User: The target is the bacterial isochorismatase family protein YecD.

Target sequence: MTELNASRTALVVIDLQDGILPFAGGPHSANDVVARAARLAEKFRANGSPVVMVRVGWSSDYAEALKQPVDTAPPGHALPENWWSYPAALGKQESDIEVTKRQWGAFYGTDLELQLRRRGIDTVVLCGISTNIGVESTARNAWEMGFSLILAEDACSAASAEQHNHSLKFIFPRIARIRSTDEIIAAL

Starting minibinder: MIKLTEEERRLLDEHVDDPEAREIALNAAKNELEYLKEQGISDDDSEEALEDAYYYLLFVYYIYFSQ

Here is the predicted structure of the unmutated complex.
């Protein structure tokens, strides 16, 4: 893998929060995804590269949620108390950039692009949960915005291995370089 | 973890005719119970605990994955 320019590369970690972790159904476990994201974050911080921690959720009145008719809308319910918490193993630091998204894509309706552009970032290393939902939506947006993308595949997981593998086979090769956590760390 | 009421569970059962969603929610419920055990929060692995977690995570699946 070509060496990464730490001054132009940021890590974006999608939805590694307690409310989401149970949905790391495969192929990578929640513990593995979190541990690998933590290793990436530690390496990025050590090289002076920005680390962005993205989480998802809504206000108690769900004002930010999409309510258009769909075939699978559930009854409403309050979010669990632990929805927002980061697992301790992630090692989140106060210095990390925090972005709260309300939809699948981390750029949509947030300051993520502003944070990256102001720091001269042109390359995004992406990881998190779920590979085919928030990770993929964020990747598709970043691609169209002209960012170079690297997917840390082994630091991603989805509700099922099948869903993860579909994105890896049919989507990510067209918009990203797919790498392991170890390969990315070695390139910094 | 929120326990859904009997009525909320009934409404979810009426809305969900997707075997894949139920399988995902069941797997997520097993993951949640294992995580709580690993964190020292709860050792409860009873059928009741699994059913409670199942309905909670079926609800979360539909909220989270629809946004």

Model: All structures and binding effects here are predictions, not measurements, and may be mistaken.

User: The first mutant changes binder histidine 15, which grazes target Ala73 and Pro75, to leucine. What happens?

Model: Predicted affinity is about the same, so the starting design stays. From the first helix, leucine rests against target Thr72 and Ala73, apparently without a net benefit.

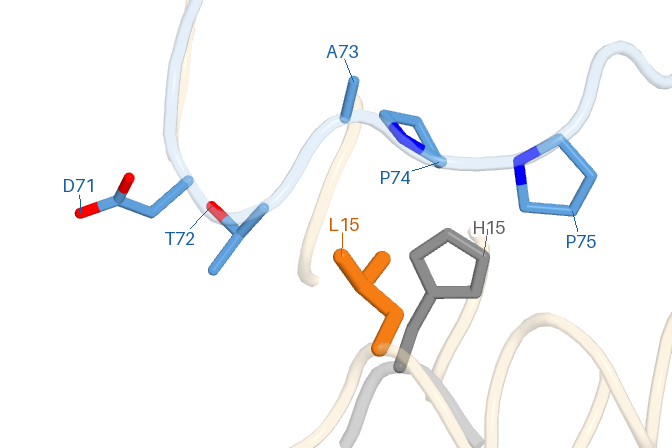
Histidine 15 to leucine near target Thr72, Ala73 and Pro75, with the old side chain gray, the new one orange and the target's residues blue. The close-ups each come from a single predicted structure, whose polar contacts are dashed; the description keeps to bonds found in a majority of the models.

User: What about glutamate 8 to aspartate with glutamine 67 to lysine? Glu8 hydrogen-bonds to target His77, and the binder's terminal Gln67 to the target backbone at Leu66 and Trp104.

Model: Computed binding goes down, and both are dropped. Aspartate still touches target His77 and lysine lies against target Trp58, Tyr62 and Ala65, but those hydrogen bonds vanish. Either mutation could be responsible.

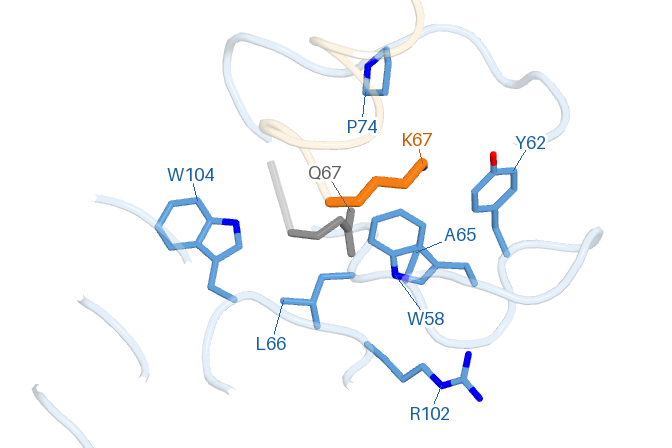
Glutamine 67 to lysine near target Trp58, Leu66 and Trp104.

User: And leucine 57 to valine with phenylalanine 65 to alanine, in the third helix? Both touch target Phe23; the phenylalanine also reaches target Ser130, Ile133 and Ala159.

Model: This mutant is less likely to bind, by the model, and is set aside. Both smaller side chains lose target Phe23, probably leaving hydrophobic surface uncovered.

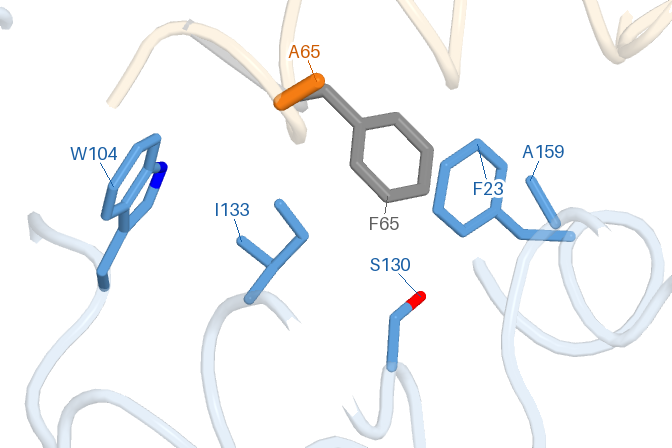
Phenylalanine 65 to alanine near target Phe23, Ile133 and Ala159.

User: How does tyrosine 35 to methionine fare? From the second helix, the tyrosine just brushes target Asp18 and Pro87.

Model: Predicted affinity increases, making this the best design so far. Methionine settles against target Leu21 and Pro22, where a flexible nonpolar chain may fit better than a rigid ring.

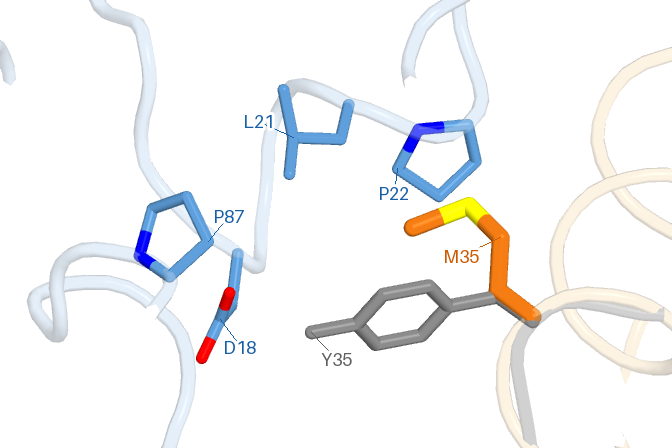
Tyrosine 35 to methionine near target Asp18, Leu21 and Pro22.

User: What about glutamate 32 to tyrosine, one turn away? The glutamate lies against target Pro22.

Model: Computed binding hardly moves, and the mutation is not kept. Tyrosine meets the same proline and finds no new partner.

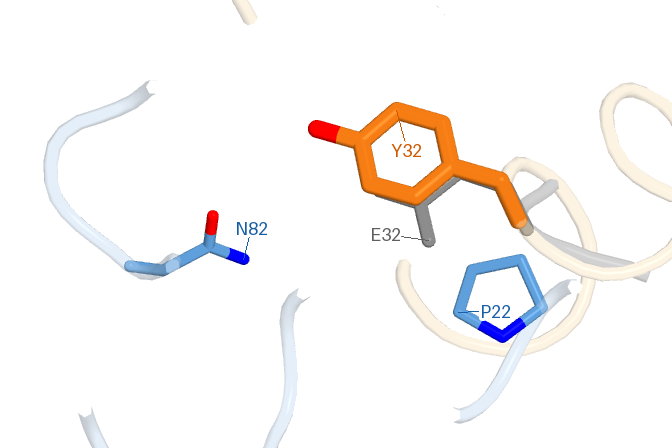
Glutamate 32 to tyrosine near target Pro22 and Asn82.

User: Suppose histidine 15 to leucine and glutamate 32 to tyrosine come together. The histidine now hydrogen-bonds to the target backbone at Thr72 and Ala73, while the glutamate touches target Pro22.

Model: The pair is predicted to boost binding, and both carry forward. Leucine contacts target Thr72, and tyrosine target Pro22. Neither helps alone, though the lone leucine mutant lacks binder Met35. Small nonpolar gains may add up, but the contacts don't settle it.

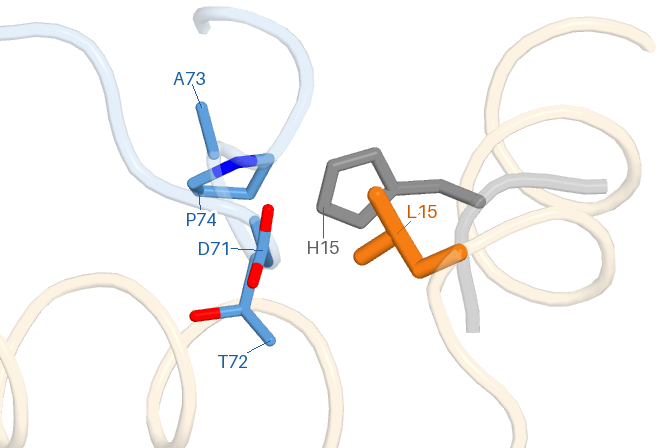
Histidine 15 to leucine near target Thr72 and Ala73.

User: Next is glutamine 39 to asparagine. This second-helix glutamine only skims target Asp18.

Model: Predicted affinity decreases, so glutamine stays. Asparagine makes no lasting target contact, perhaps because it is one carbon shorter.

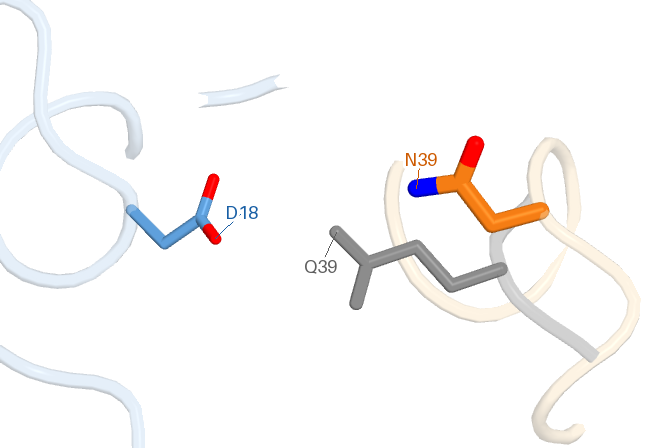
Glutamine 39 to asparagine near target Asp18.

User: And lysine 3 to arginine, in the binder's opening loop? The lysine scarcely reaches target His77.

Model: By the model, binding is about as likely as before, and lysine remains. Arginine keeps the charge and is equally peripheral.

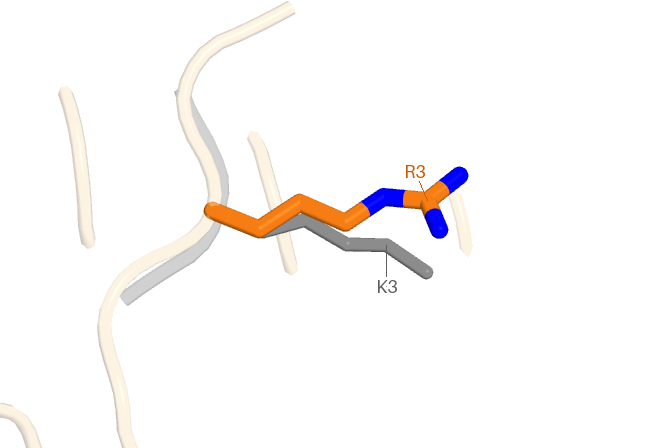
Lysine 3 to arginine, with no target residue close enough to draw.

User: What of leucine 11 to tyrosine with isoleucine 63 to leucine? The first-helix leucine touches target Pro75, and the third-helix isoleucine target Trp58, Tyr62 and Pro74.

Model: Computed binding goes up, and both join the best design so far. Tyrosine adds a hydrogen bond to the backbone of target Ala73, leucine additionally reaches target Leu79, and binder Glu8 regains a hydrogen bond to target His77. Polar anchoring or closer packing could explain the gain.

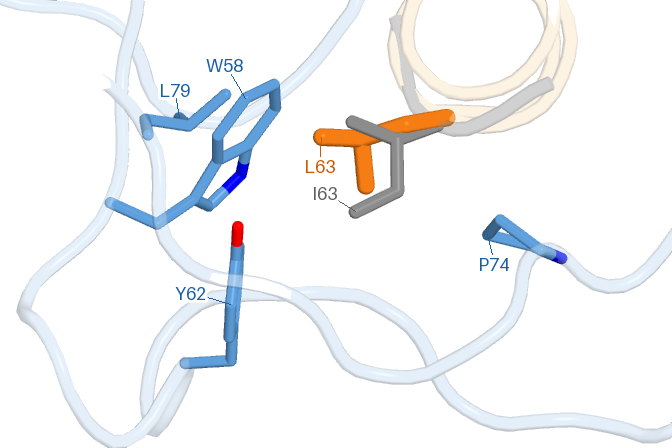
Isoleucine 63 to leucine near target Trp58, Tyr62, Pro74 and Leu79.

User: How about leucine 4 to phenylalanine? This loop residue leans on target His77.

Model: The mutant is more likely to bind, by the model, and is kept. Phenylalanine meets the same histidine, plausibly offering its ring a broader, flatter face. The binder also shifts, bringing its Tyr11 onto target Thr72 and its Phe59 onto target Tyr62, so the benefit may not be purely local.

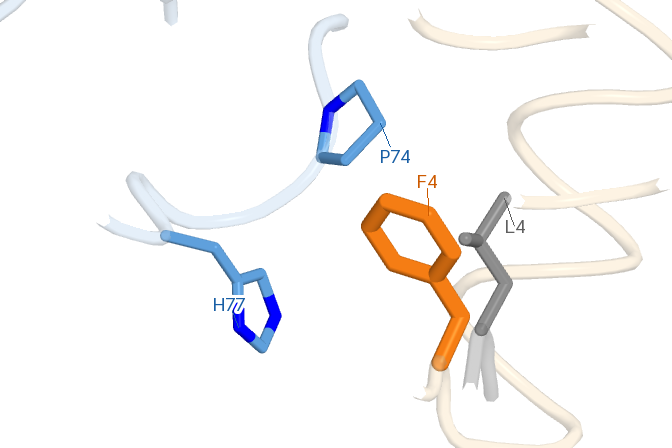
Leucine 4 to phenylalanine near target Pro74 and His77.

User: Now take glutamine 39 to valine with tyrosine 64 to histidine. The glutamine currently hydrogen-bonds to target Asp18. The tyrosine hydrogen-bonds to target Asp15 and Lys101, amid target Ile20, Val56, Trp58, Trp104 and Ile133.

Model: Predicted affinity decreases sharply, and neither is kept. Valine loses touch with the target, and the binder shifts. Histidine retains only target Ile20 and a backbone hydrogen bond to target Trp104. It is probably too short to fill the pocket and reach its polar groups, though valine may share the blame.

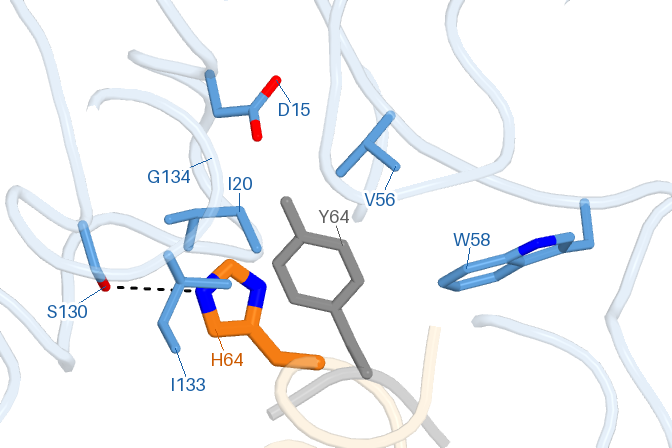
Tyrosine 64 to histidine near target Asp15, Ile20, Trp58 and Ile133.

User: What does glutamate 8 to methionine do? This first-helix glutamate hydrogen-bonds to target His77.

Model: Computed binding goes down steeply, so glutamate stays. Methionine lies against target Pro75 instead, which seems a poor substitute for the hydrogen bond.

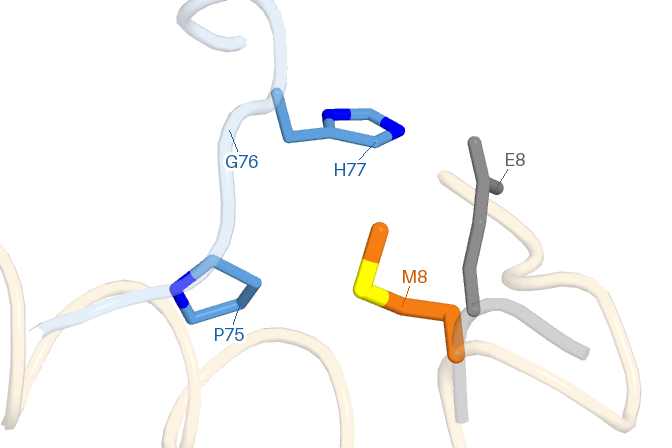
Glutamate 8 to methionine near target Pro75 and His77.

User: And leucine 12 to lysine with leucine 63 to arginine? The first has no stable target contact; the second sits against target Trp58 and Tyr62.

Model: These are predicted to diminish binding greatly, and both are discarded. Lysine finds no partner, while arginine touches the same rings and target Pro74. The binder moves, and its Glu8 loses the bond to target His77. Placing charge in a largely nonpolar patch may be costly, but arginine's effect isn't isolated.

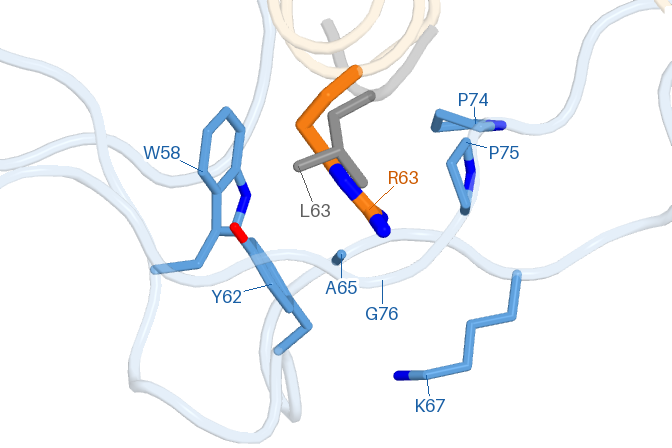
Leucine 63 to arginine near target Trp58, Tyr62 and Pro74.

User: What about tyrosine 56 to leucine? This third-helix ring rests on target Pro80.

Model: Binding becomes less likely, by the model, so tyrosine remains. Leucine still touches that proline, but an aromatic face may suit a proline ring better.

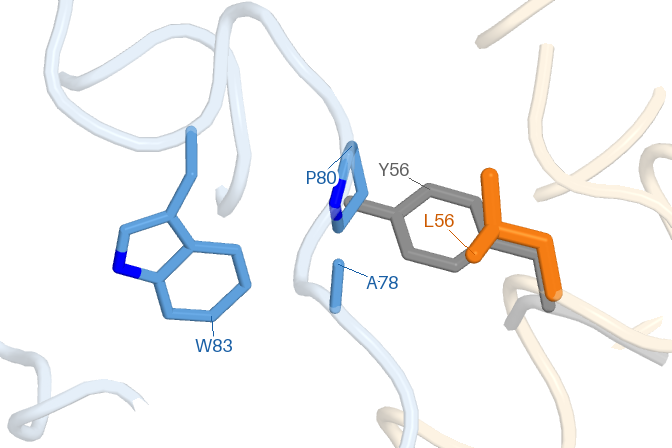
Tyrosine 56 to leucine near target Ala78, Pro80 and Trp83.

User: And phenylalanine 4 to tyrosine, where the ring contacts target His77?

Model: There is a large decrease in predicted affinity, and phenylalanine stays. Tyrosine keeps the histidine contact, while binder Tyr64 loses its packing against target Trp104. The added hydroxyl may be hard to accommodate, but the contacts don't explain so large a drop.

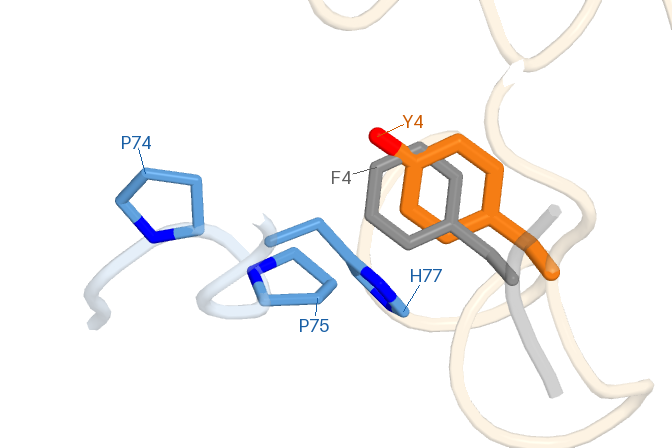
Phenylalanine 4 to tyrosine near target Pro74, Pro75 and His77.

User: How does phenylalanine 65 to leucine do? The ring now lies against target Ile20 and Phe23.

Model: Computed binding goes far down, and the mutation is dropped. Leucine touches target Ile133 instead of those two, suggesting that this site needs the ring's size and shape as well as hydrophobicity.

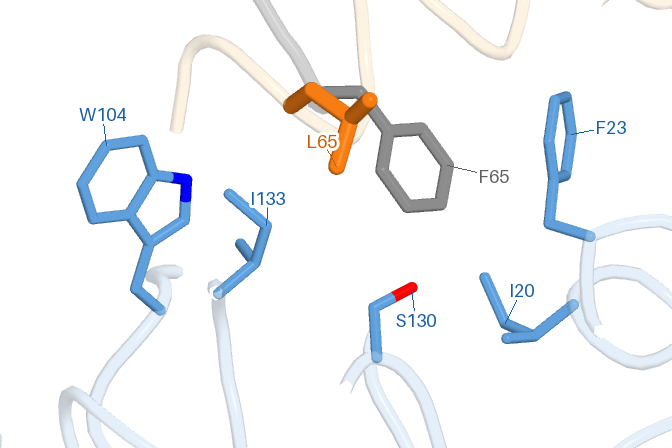
Phenylalanine 65 to leucine near target Ile20, Phe23 and Ile133.

User: What about isoleucine 2 to phenylalanine with tyrosine 11 to leucine? The loop isoleucine touches target His77, and the tyrosine target Thr72.

Model: This mutant is much less likely to bind, by the model, and is not kept. Phenylalanine stays on target His77, but leucine only grazes target Thr72 and Ala73, and binder Tyr64 loses target Trp58. Lost reach at position 11 or extra bulk at position 2 could be the cause.

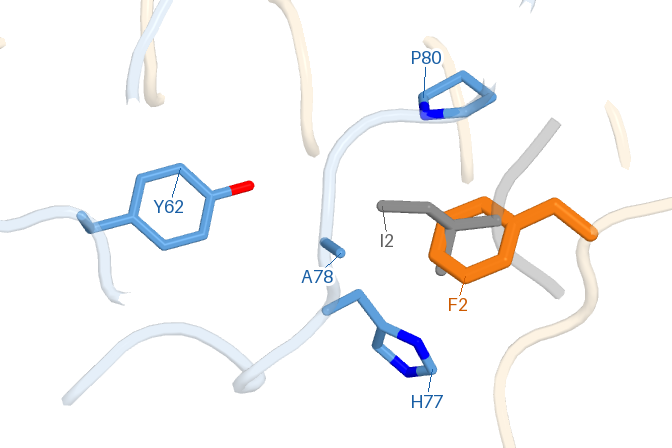
Isoleucine 2 to phenylalanine near target His77, Ala78 and Pro80.

User: Which design is best overall?

Model: It carries leucine 4 to phenylalanine, leucine 11 to tyrosine, histidine 15 to leucine, glutamate 32 to tyrosine, tyrosine 35 to methionine and isoleucine 63 to leucine. Its predicted binding is far better than the starting design's, and its interface is modelled with confidence.

Its sequence: MIKFTEEERRYLDELVDDPEAREIALNAAKNYLEMLKEQGISDDDSEEALEDAYYYLLFVYYLYFSQ

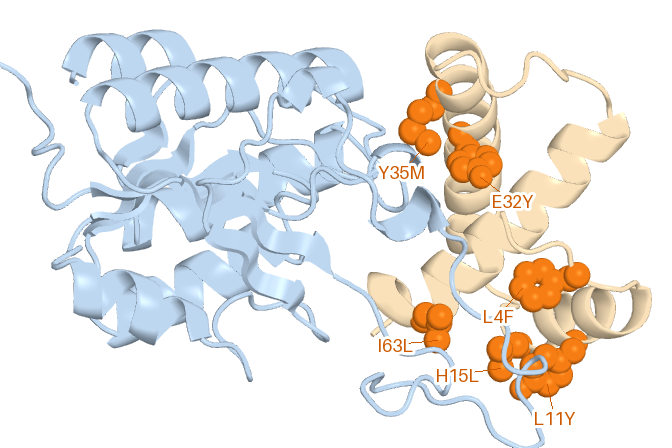
The final complex, with the target pale blue, the binder pale orange and the mutated side chains as orange spheres.

User: What does this target want from a binder?

Model: The predictions favor a largely hydrophobic, aromatic interface with a few polar anchors. On the binder's third helix, that means tyrosine at 64 to fill the pocket and reach target Asp15 and Lys101, phenylalanine at 65 against target Ile20 and Phe23, tyrosine at 56 on target Pro80, and nonpolar side chains such as leucine at 57 and 63.

On the second helix, they favor flexible methionine at 35 and tyrosine at 32 around target Pro22, with glutamine at 39 long enough to reach target Asp18. Target His77 is best served by phenylalanine at binder position 4 and a hydrogen-bonding glutamate at 8, with tyrosine at 11 nearby. Support for the choices at 11, 15, 32, 57, 63 and 64 comes from paired mutations and is less certain.

The predictions argue against shrinking the third helix's aromatics, shortening or removing the polar anchors, adding a hydroxyl at position 4 and, tentatively, putting a charge at 63.